A binder for this site on a bacterial cupin has to suit a chemically mixed surface, where aromatic and aliphatic side chains lie among charged groups and proline-rich loops. It must cover the nonpolar patches without leaving polar atoms stranded. Structures and outcomes alike are computed predictions, with nothing measured in the laboratory.

Target sequence: MVMVFLLPSYNGCNMIRRNISEMEGTAVEVDGAKGVTMKLLAGKEDGAPTFAMRHFLVESGGCTPKHEHPWEHEVLVLSGEGELECGGEVIAIRGGDGLFVPGDTLHQFRNTSENSMEFLCIVPVESPCGQCVPGS

Starting binder, a 76-residue helical minibinder: GLEELKREAMRLLEELVRRYGYSEKDRKRIAKPIRMIAKNRKLMRKLIAVLKEALQMPSGEESYKKVMSFFMLNMP

Predicted structure:
Amino acid sequence: MVMVFLLPSYNGCNMIRRNISEMEGTAVEVDGAKGVTMKLLAGKEDGAPTFAMRHFLVESGGCTPKHEHPWEHEVLVLSGEGELECGGEVIAIRGGDGLFVPGDTLHQFRNTSENSMEFLCIVPVESPCGQCVPGS
Amino acid sequence: GLEELKREAMRLLEELVRRYGYSEKDRKRIAKPIRMIAKNRKLMRKLIAVLKEALQMPSGEESYKKVMSFFMLNMP
């Protein structure tokens, strides 16, 4: 069965609308992730040329991987509280916080509370190229 | 099994390095997330398909971007 026609899309201005409460998330099953669910709100397959917008839910005691990569994150904490570790610093975070995580910086989001933590995460639709020239 | 998928992904990475001359830095940037997803059969199968497509790109820049964009879109 093809499920494509169930995706929200409209013909007029080609806008899309997705409500987090109406979406089924995907468990993030990668090494170092615990209790994390992702929902893609808008991205490349919708025709977005620059940014992908993703929702993350981190369960109590959960965390994202502690890792680094070439792309940056722009984050708005939607609800809950926890910690962001970034570049060796650890800060408390809570709903309403706007955050910037630079590319190539070791980072991890942790939910140290007893409630869910949710955040909106914006990344580029295409990874920046750090060293893409053959043979340096 | 999962070990076979990991070995195939690593073989394809080495082929990419050989074909396009990726720097050691860029090789490591690809190898690490391969290891992070290595126990996820679904993601590993998708990655292998992406690596095969990357080998067909006209340049190392296009090849590298294709692989890294896979990780960006599938990892937090």

Each mutant is built on, and compared with, the best binder so far, called the working design. Substitutions always refer to the binder.

## Mutant 1: R29E and M68R

Binder R29, in helix 2, forms a salt bridge with target D104, and both it and M68, in helix 4, rest against target P70. The double mutant scores far below the working design and is dropped. No reliable complex emerges. Glutamate may repel D104, and arginine may put charge on a nonpolar patch, but the two effects cannot be separated.

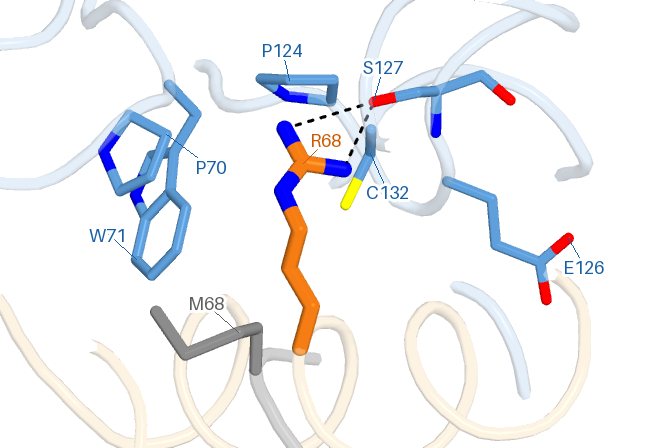
M68R near target P70, W71 and E126, with the old side chain gray, the new one orange and target residues blue. Throughout, dashed lines are the polar contacts of just the one model drawn; the discussion ignores those that don't recur across predictions.

## Mutant 2: M68K and M75A

Binder M68 lies against target P70, while M75, in the C-terminal loop, hydrogen-bonds through its backbone to target R54. Predicted binding is greatly reduced, and the pair is discarded. The binder's placement becomes uncertain. A second positive charge at position 68 suggests that this spot prefers a hydrophobic residue, although the shortening at 75 may contribute.

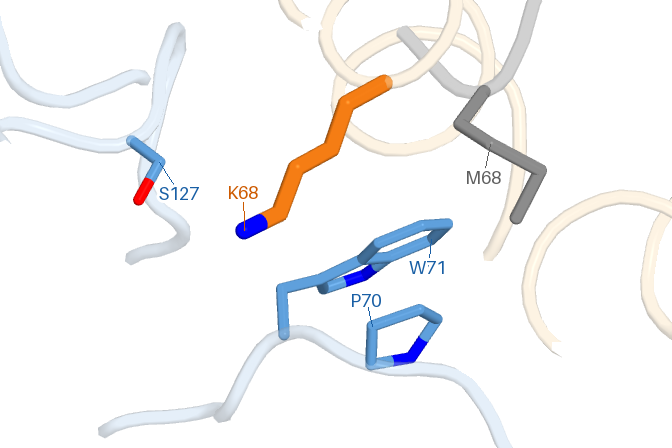
M68K with target P70, W71 and S127.

## Mutant 3: Y20E

Binder Y20, in helix 1, has no persistent contact with the target. Predicted binding is essentially unchanged, so tyrosine stays. The glutamate only grazes target P134. Elsewhere, binder M68 reaches target W71 and binder E62 approaches the like-charged target E126. Position 20 appears too peripheral to matter much.

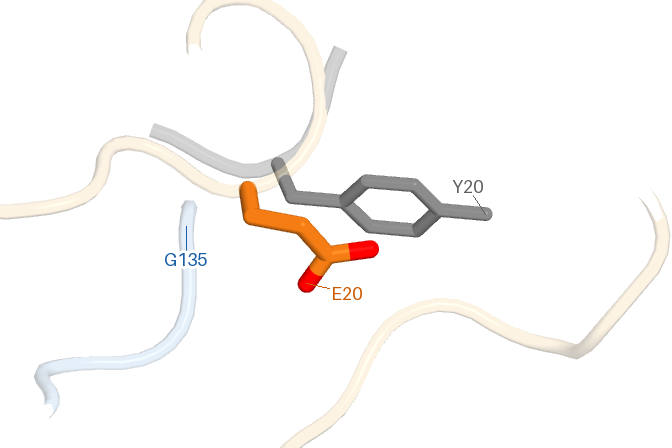
Y20E beside target G135.

## Mutant 4: M72P

Binder M72, in helix 4, covers target W71 and the stretch from V123 to S127, and its backbone bonds to target R54. The predicted effect is negative, and methionine is retained. No dependable binding geometry is found. Proline has less reach and lacks the amide hydrogen that a helix uses, so it probably compromises both packing and local shape.

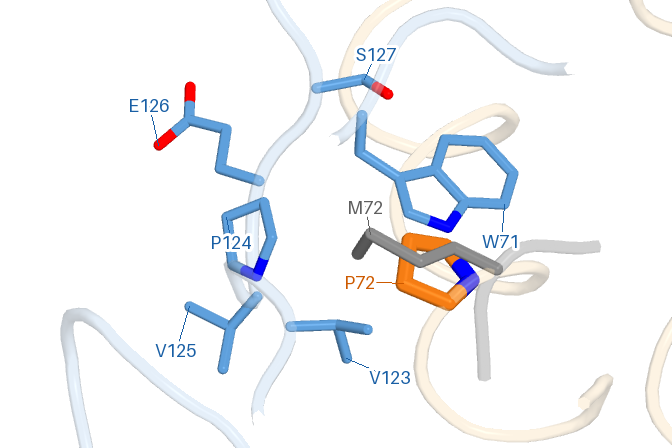
M72P with target W71 and V123 through S127.

## Mutant 5: D26A

Binder D26, in helix 2, only brushes target Q131 and C132. The mutant scores level with the working design and is not adopted. Alanine settles against C132, binder S23 hydrogen-bonds to the backbone of Q131 and C132, and binder M68 meets target W71. The carboxylate seems dispensable, though the added contacts bring no evident gain.

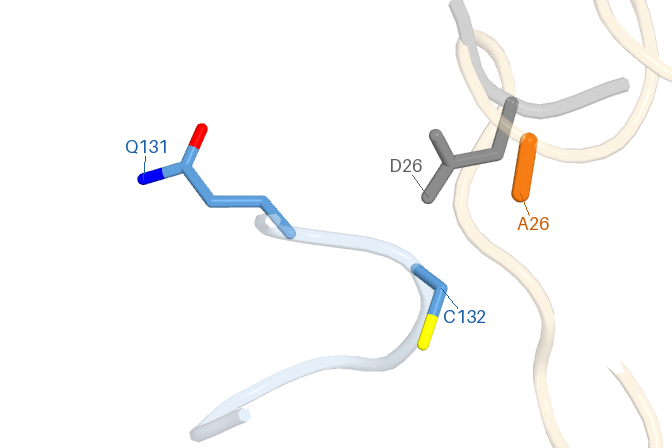
D26A with target Q131 and C132.

## Mutant 6: M72I and M75L

Binder M72 spans target W71 and V123 through S127, and both methionines make backbone hydrogen bonds to target R54. This mutant is predicted to bind better and becomes the working design.

Both bonds survive. I72 keeps the old packing except at V125, and L75 adds target H67. Binder M68 and F71 gain contact with target W71, while helix 4 gives up packing on target C129 and a hydrogen bond to target S127. Branched, less flexible hydrophobic side chains may fit more snugly here, but neither substitution can be credited alone.

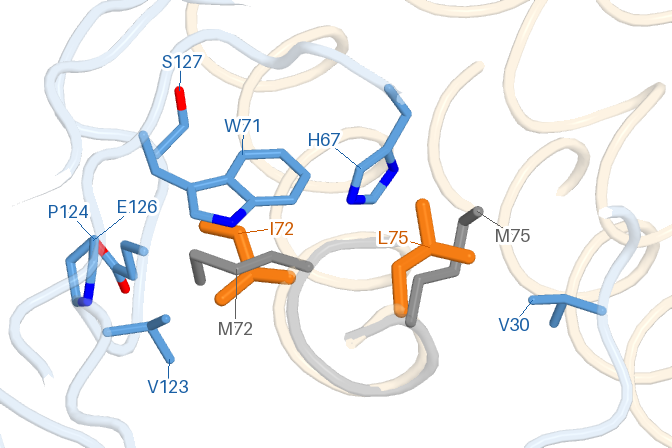
M72I and M75L with target V30, H67, W71 and V123.

## Mutant 7: M36I and I72M

Binder M36, in helix 2, lies on target P65 and H67 and pairs its backbone with target D31. Binder I72 sits on the patch around target W71. The predicted effect is strongly negative, and neither substitution is kept.

The binder shifts, leaving I36 with only glancing contacts and breaking the salt bridge from binder R29 to target D104, although new contacts form elsewhere. Because the starting design accommodates M72, suspicion falls on the shorter, β-branched I36, but that change is not isolated.

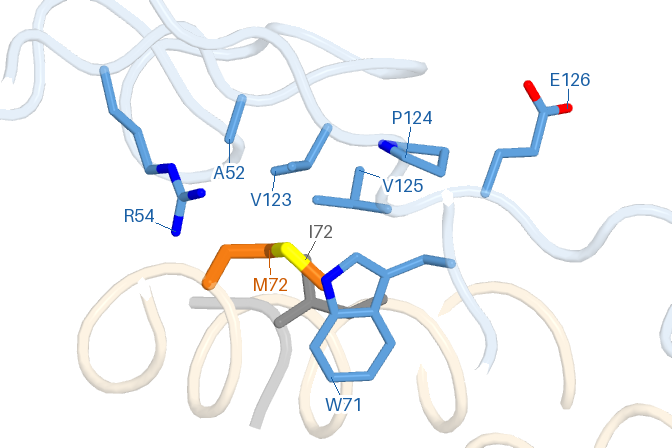
I72M with target A52, R54, W71 and V123.

## Mutant 8: Y64F and P76Y

Binder Y64, in helix 4, touches target G130 and Q131. The terminal P76 nestles among target V28, F56, T64 and P65, with a backbone hydrogen bond to H67. The pair scores far below the working design and is set aside. The complex cannot be placed with confidence. Tyrosine may be too bulky for the proline's pocket, though loss of the Y64 hydroxyl could also count.

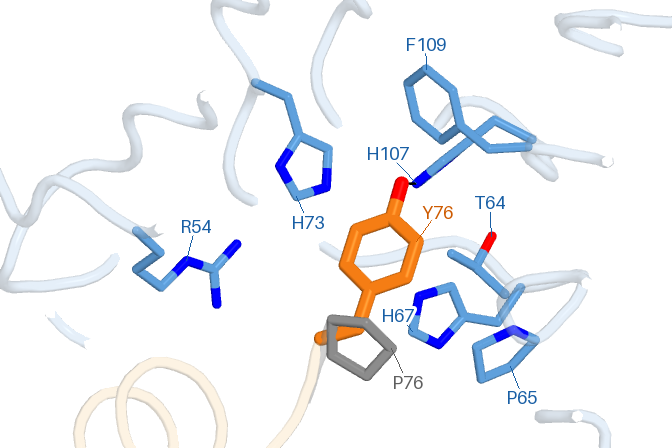
P76Y with target R54, T64, P65 and H67.

## Mutant 9: K65R

Binder K65, in helix 4, forms a salt bridge with target E126. Predicted binding is reduced, so lysine remains. Arginine lies against target K44 instead, and binder I72 loses target S127. Although the charge is conserved, the larger guanidinium group apparently fits poorly, exchanging an acidic partner for a basic neighbor.

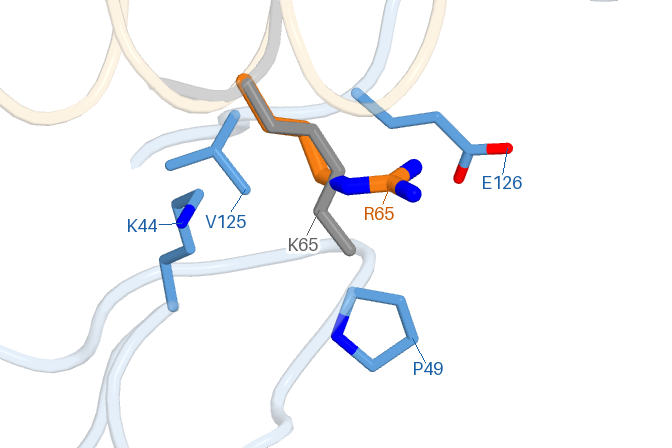
K65R with target K44 and E126, the old binder being superimposed on the new pose.

## Mutant 10: L73Y and L75D

Binder L73, in helix 4, lightly touches target M38 and R54, while L75 contacts target H67 and bonds through its backbone to R54. The mutant is predicted to bind much worse and is abandoned. It has no well-defined position on the target. Partly burying an aspartate could be costly, as could crowding by the tyrosine.

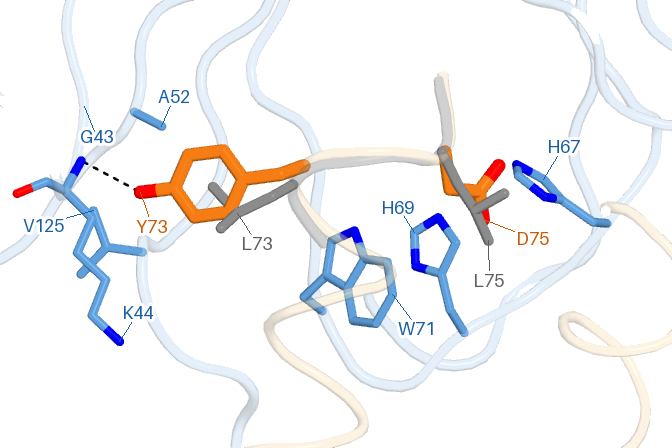
L73Y and L75D with target K44, A52, H67 and W71.

## Mutant 11: K46E

Binder K46, in helix 3, makes no lasting contact with the target. The mutant scores above the working design and replaces it. Glutamate is equally detached, and the only contact gained is between binder Y64 and target C132. The contacts do not explain this result, though an indirect effect on the binder's fold or charge is possible.

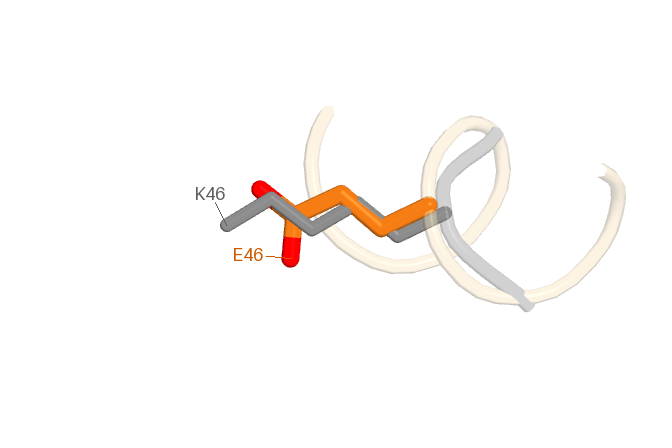
K46E, with no target residue close enough to be drawn.

## Mutant 12: Y64T

Binder Y64 now rests on target C132. With threonine, the predicted effect is negative, and tyrosine is kept. T64 merely skims target Q131, and binder S69 loses its hydrogen bond to the backbone of target V125. A large side chain is probably needed to reach this loop from helix 4.

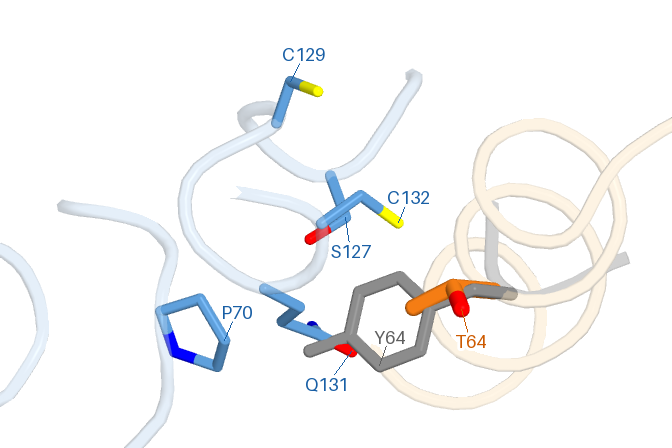
Y64T with target C129, Q131 and C132.

## Mutant 13: L75M and P76M

Binder L75 touches target H67, and P76 fills the pocket lined by target V28, F56, T64 and P65. Predicted binding is sharply reduced, and the working design stands.

M75 keeps the bond to target R54 but leaves H67. M76 loses V28, and its backbone bond moves from H67 to target H69. Binder Y64 also leaves target C132. Together with mutant 8, this suggests that the compact, rigid proline positions the tail, although it is never replaced alone.

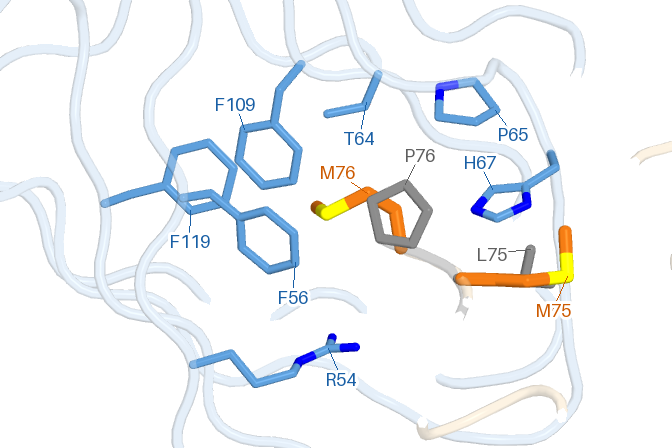
L75M and P76M with target R54, F56, P65 and H67.

## Mutant 14: R29Y and G60P

Binder R29 lies on target P70 and pairs with D104, while G60, in helix 4, scarcely reaches target C132. The predicted effect is about neutral, and the pair is not carried forward. Y29 spreads across target E68, H69 and P70 and hydrogen-bonds to D104, while P60 remains marginal. Broader packing may compensate for the lost salt bridge.

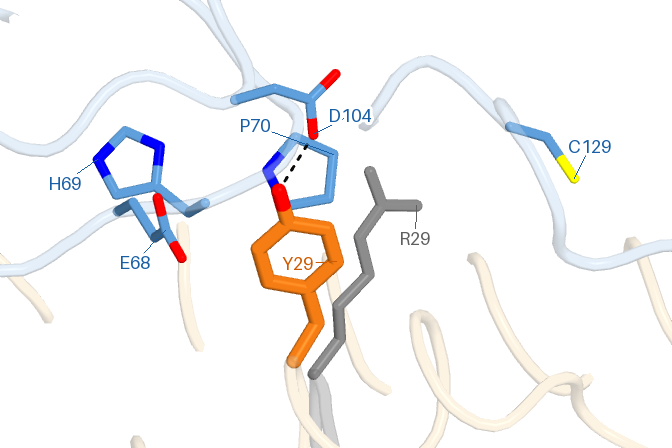
R29Y with target E68, H69, P70 and D104.

## Mutant 15: Y22F and I72P

Binder Y22, in a loop, has no regular target partner, whereas I72 contacts target W71, V123, E126 and S127. The mutant scores well below the working design, by a large margin, and is not kept.

F22 stays clear of the target. P72 retains W71, V123 and the backbone bond to target R54, but loses E126 and S127, and binder M68 also leaves S127. Proline is the likelier cause, given its predicted penalty alone in mutant 4.

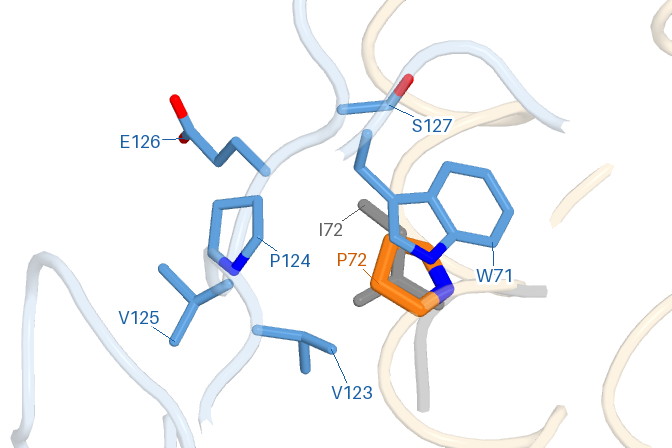
I72P with target W71, V123, E126 and S127.

## Mutant 16: D26A and R29Y

Binder D26 rests against target Q131, and R29 contacts target P70 and D104. Predicted binding is improved, and both substitutions enter the working design.

A26 meets target C132, while Y29 covers target E68, H69, P70 and D104 and hydrogen-bonds to D104. Binder S23 gains a bond to the Q131 backbone, and binder K25 forms a salt bridge with D104. Each substitution appeared earlier in a neutral mutant with a different background, so they may cooperate, with K25 taking over the ionic role of arginine.

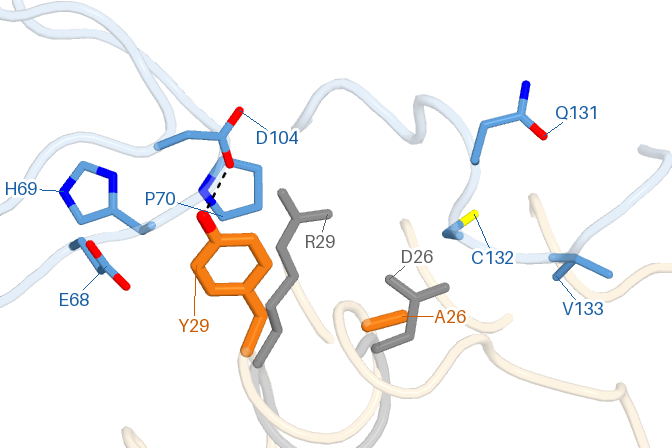
D26A and R29Y with target E68, P70, D104, Q131 and C132.

## The resulting design and the site's preferences

The best design overall is mutant 16, which carries D26A, R29Y, K46E, M72I and M75L. Its interface is modelled with confidence, and it is predicted to bind far better than the starting binder.

Final sequence: GLEELKREAMRLLEELVRRYGYSEKARKYIAKPIRMIAKNRKLMRELIAVLKEALQMPSGEESYKKVMSFFILNLP

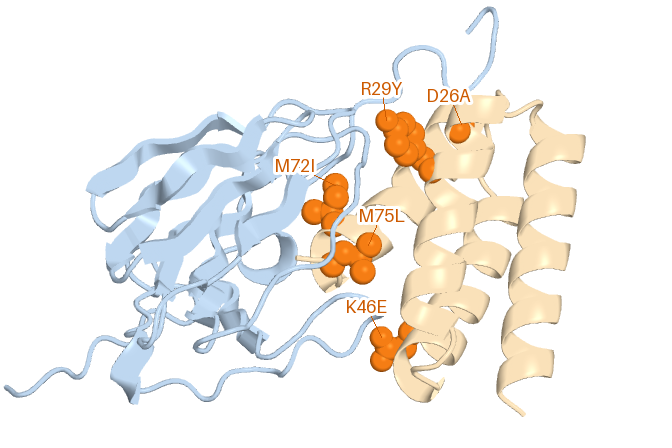
The final complex, with the target pale blue, the binder pale orange and side chains that differ from the start as orange spheres.

The predictions favor a hydrophobic center, with binder M68 and I72 over target P70, W71 and V123. In the tail, they favor leucine at 75 and proline at 76, the latter beside target F56. Backbone hydrogen bonds to target R54 and H67 secure this region, while binder M36 adds packing on target P65 and H67.

At the rim, the preferred binder has a large aromatic residue at 64 and a small one at 26 against target C132. It places tyrosine at 29, with K25 nearby, to meet target D104. It also keeps lysine at 65 and, for unclear reasons, glutamate at 46.

The clearest substitutions to avoid are proline at 72, threonine at 64 and arginine at 65. On evidence from paired substitutions only, the predictions also disfavor positive charge at 68, acids at 29 or 75, isoleucine at 36, tyrosine at 73 and larger replacements for P76.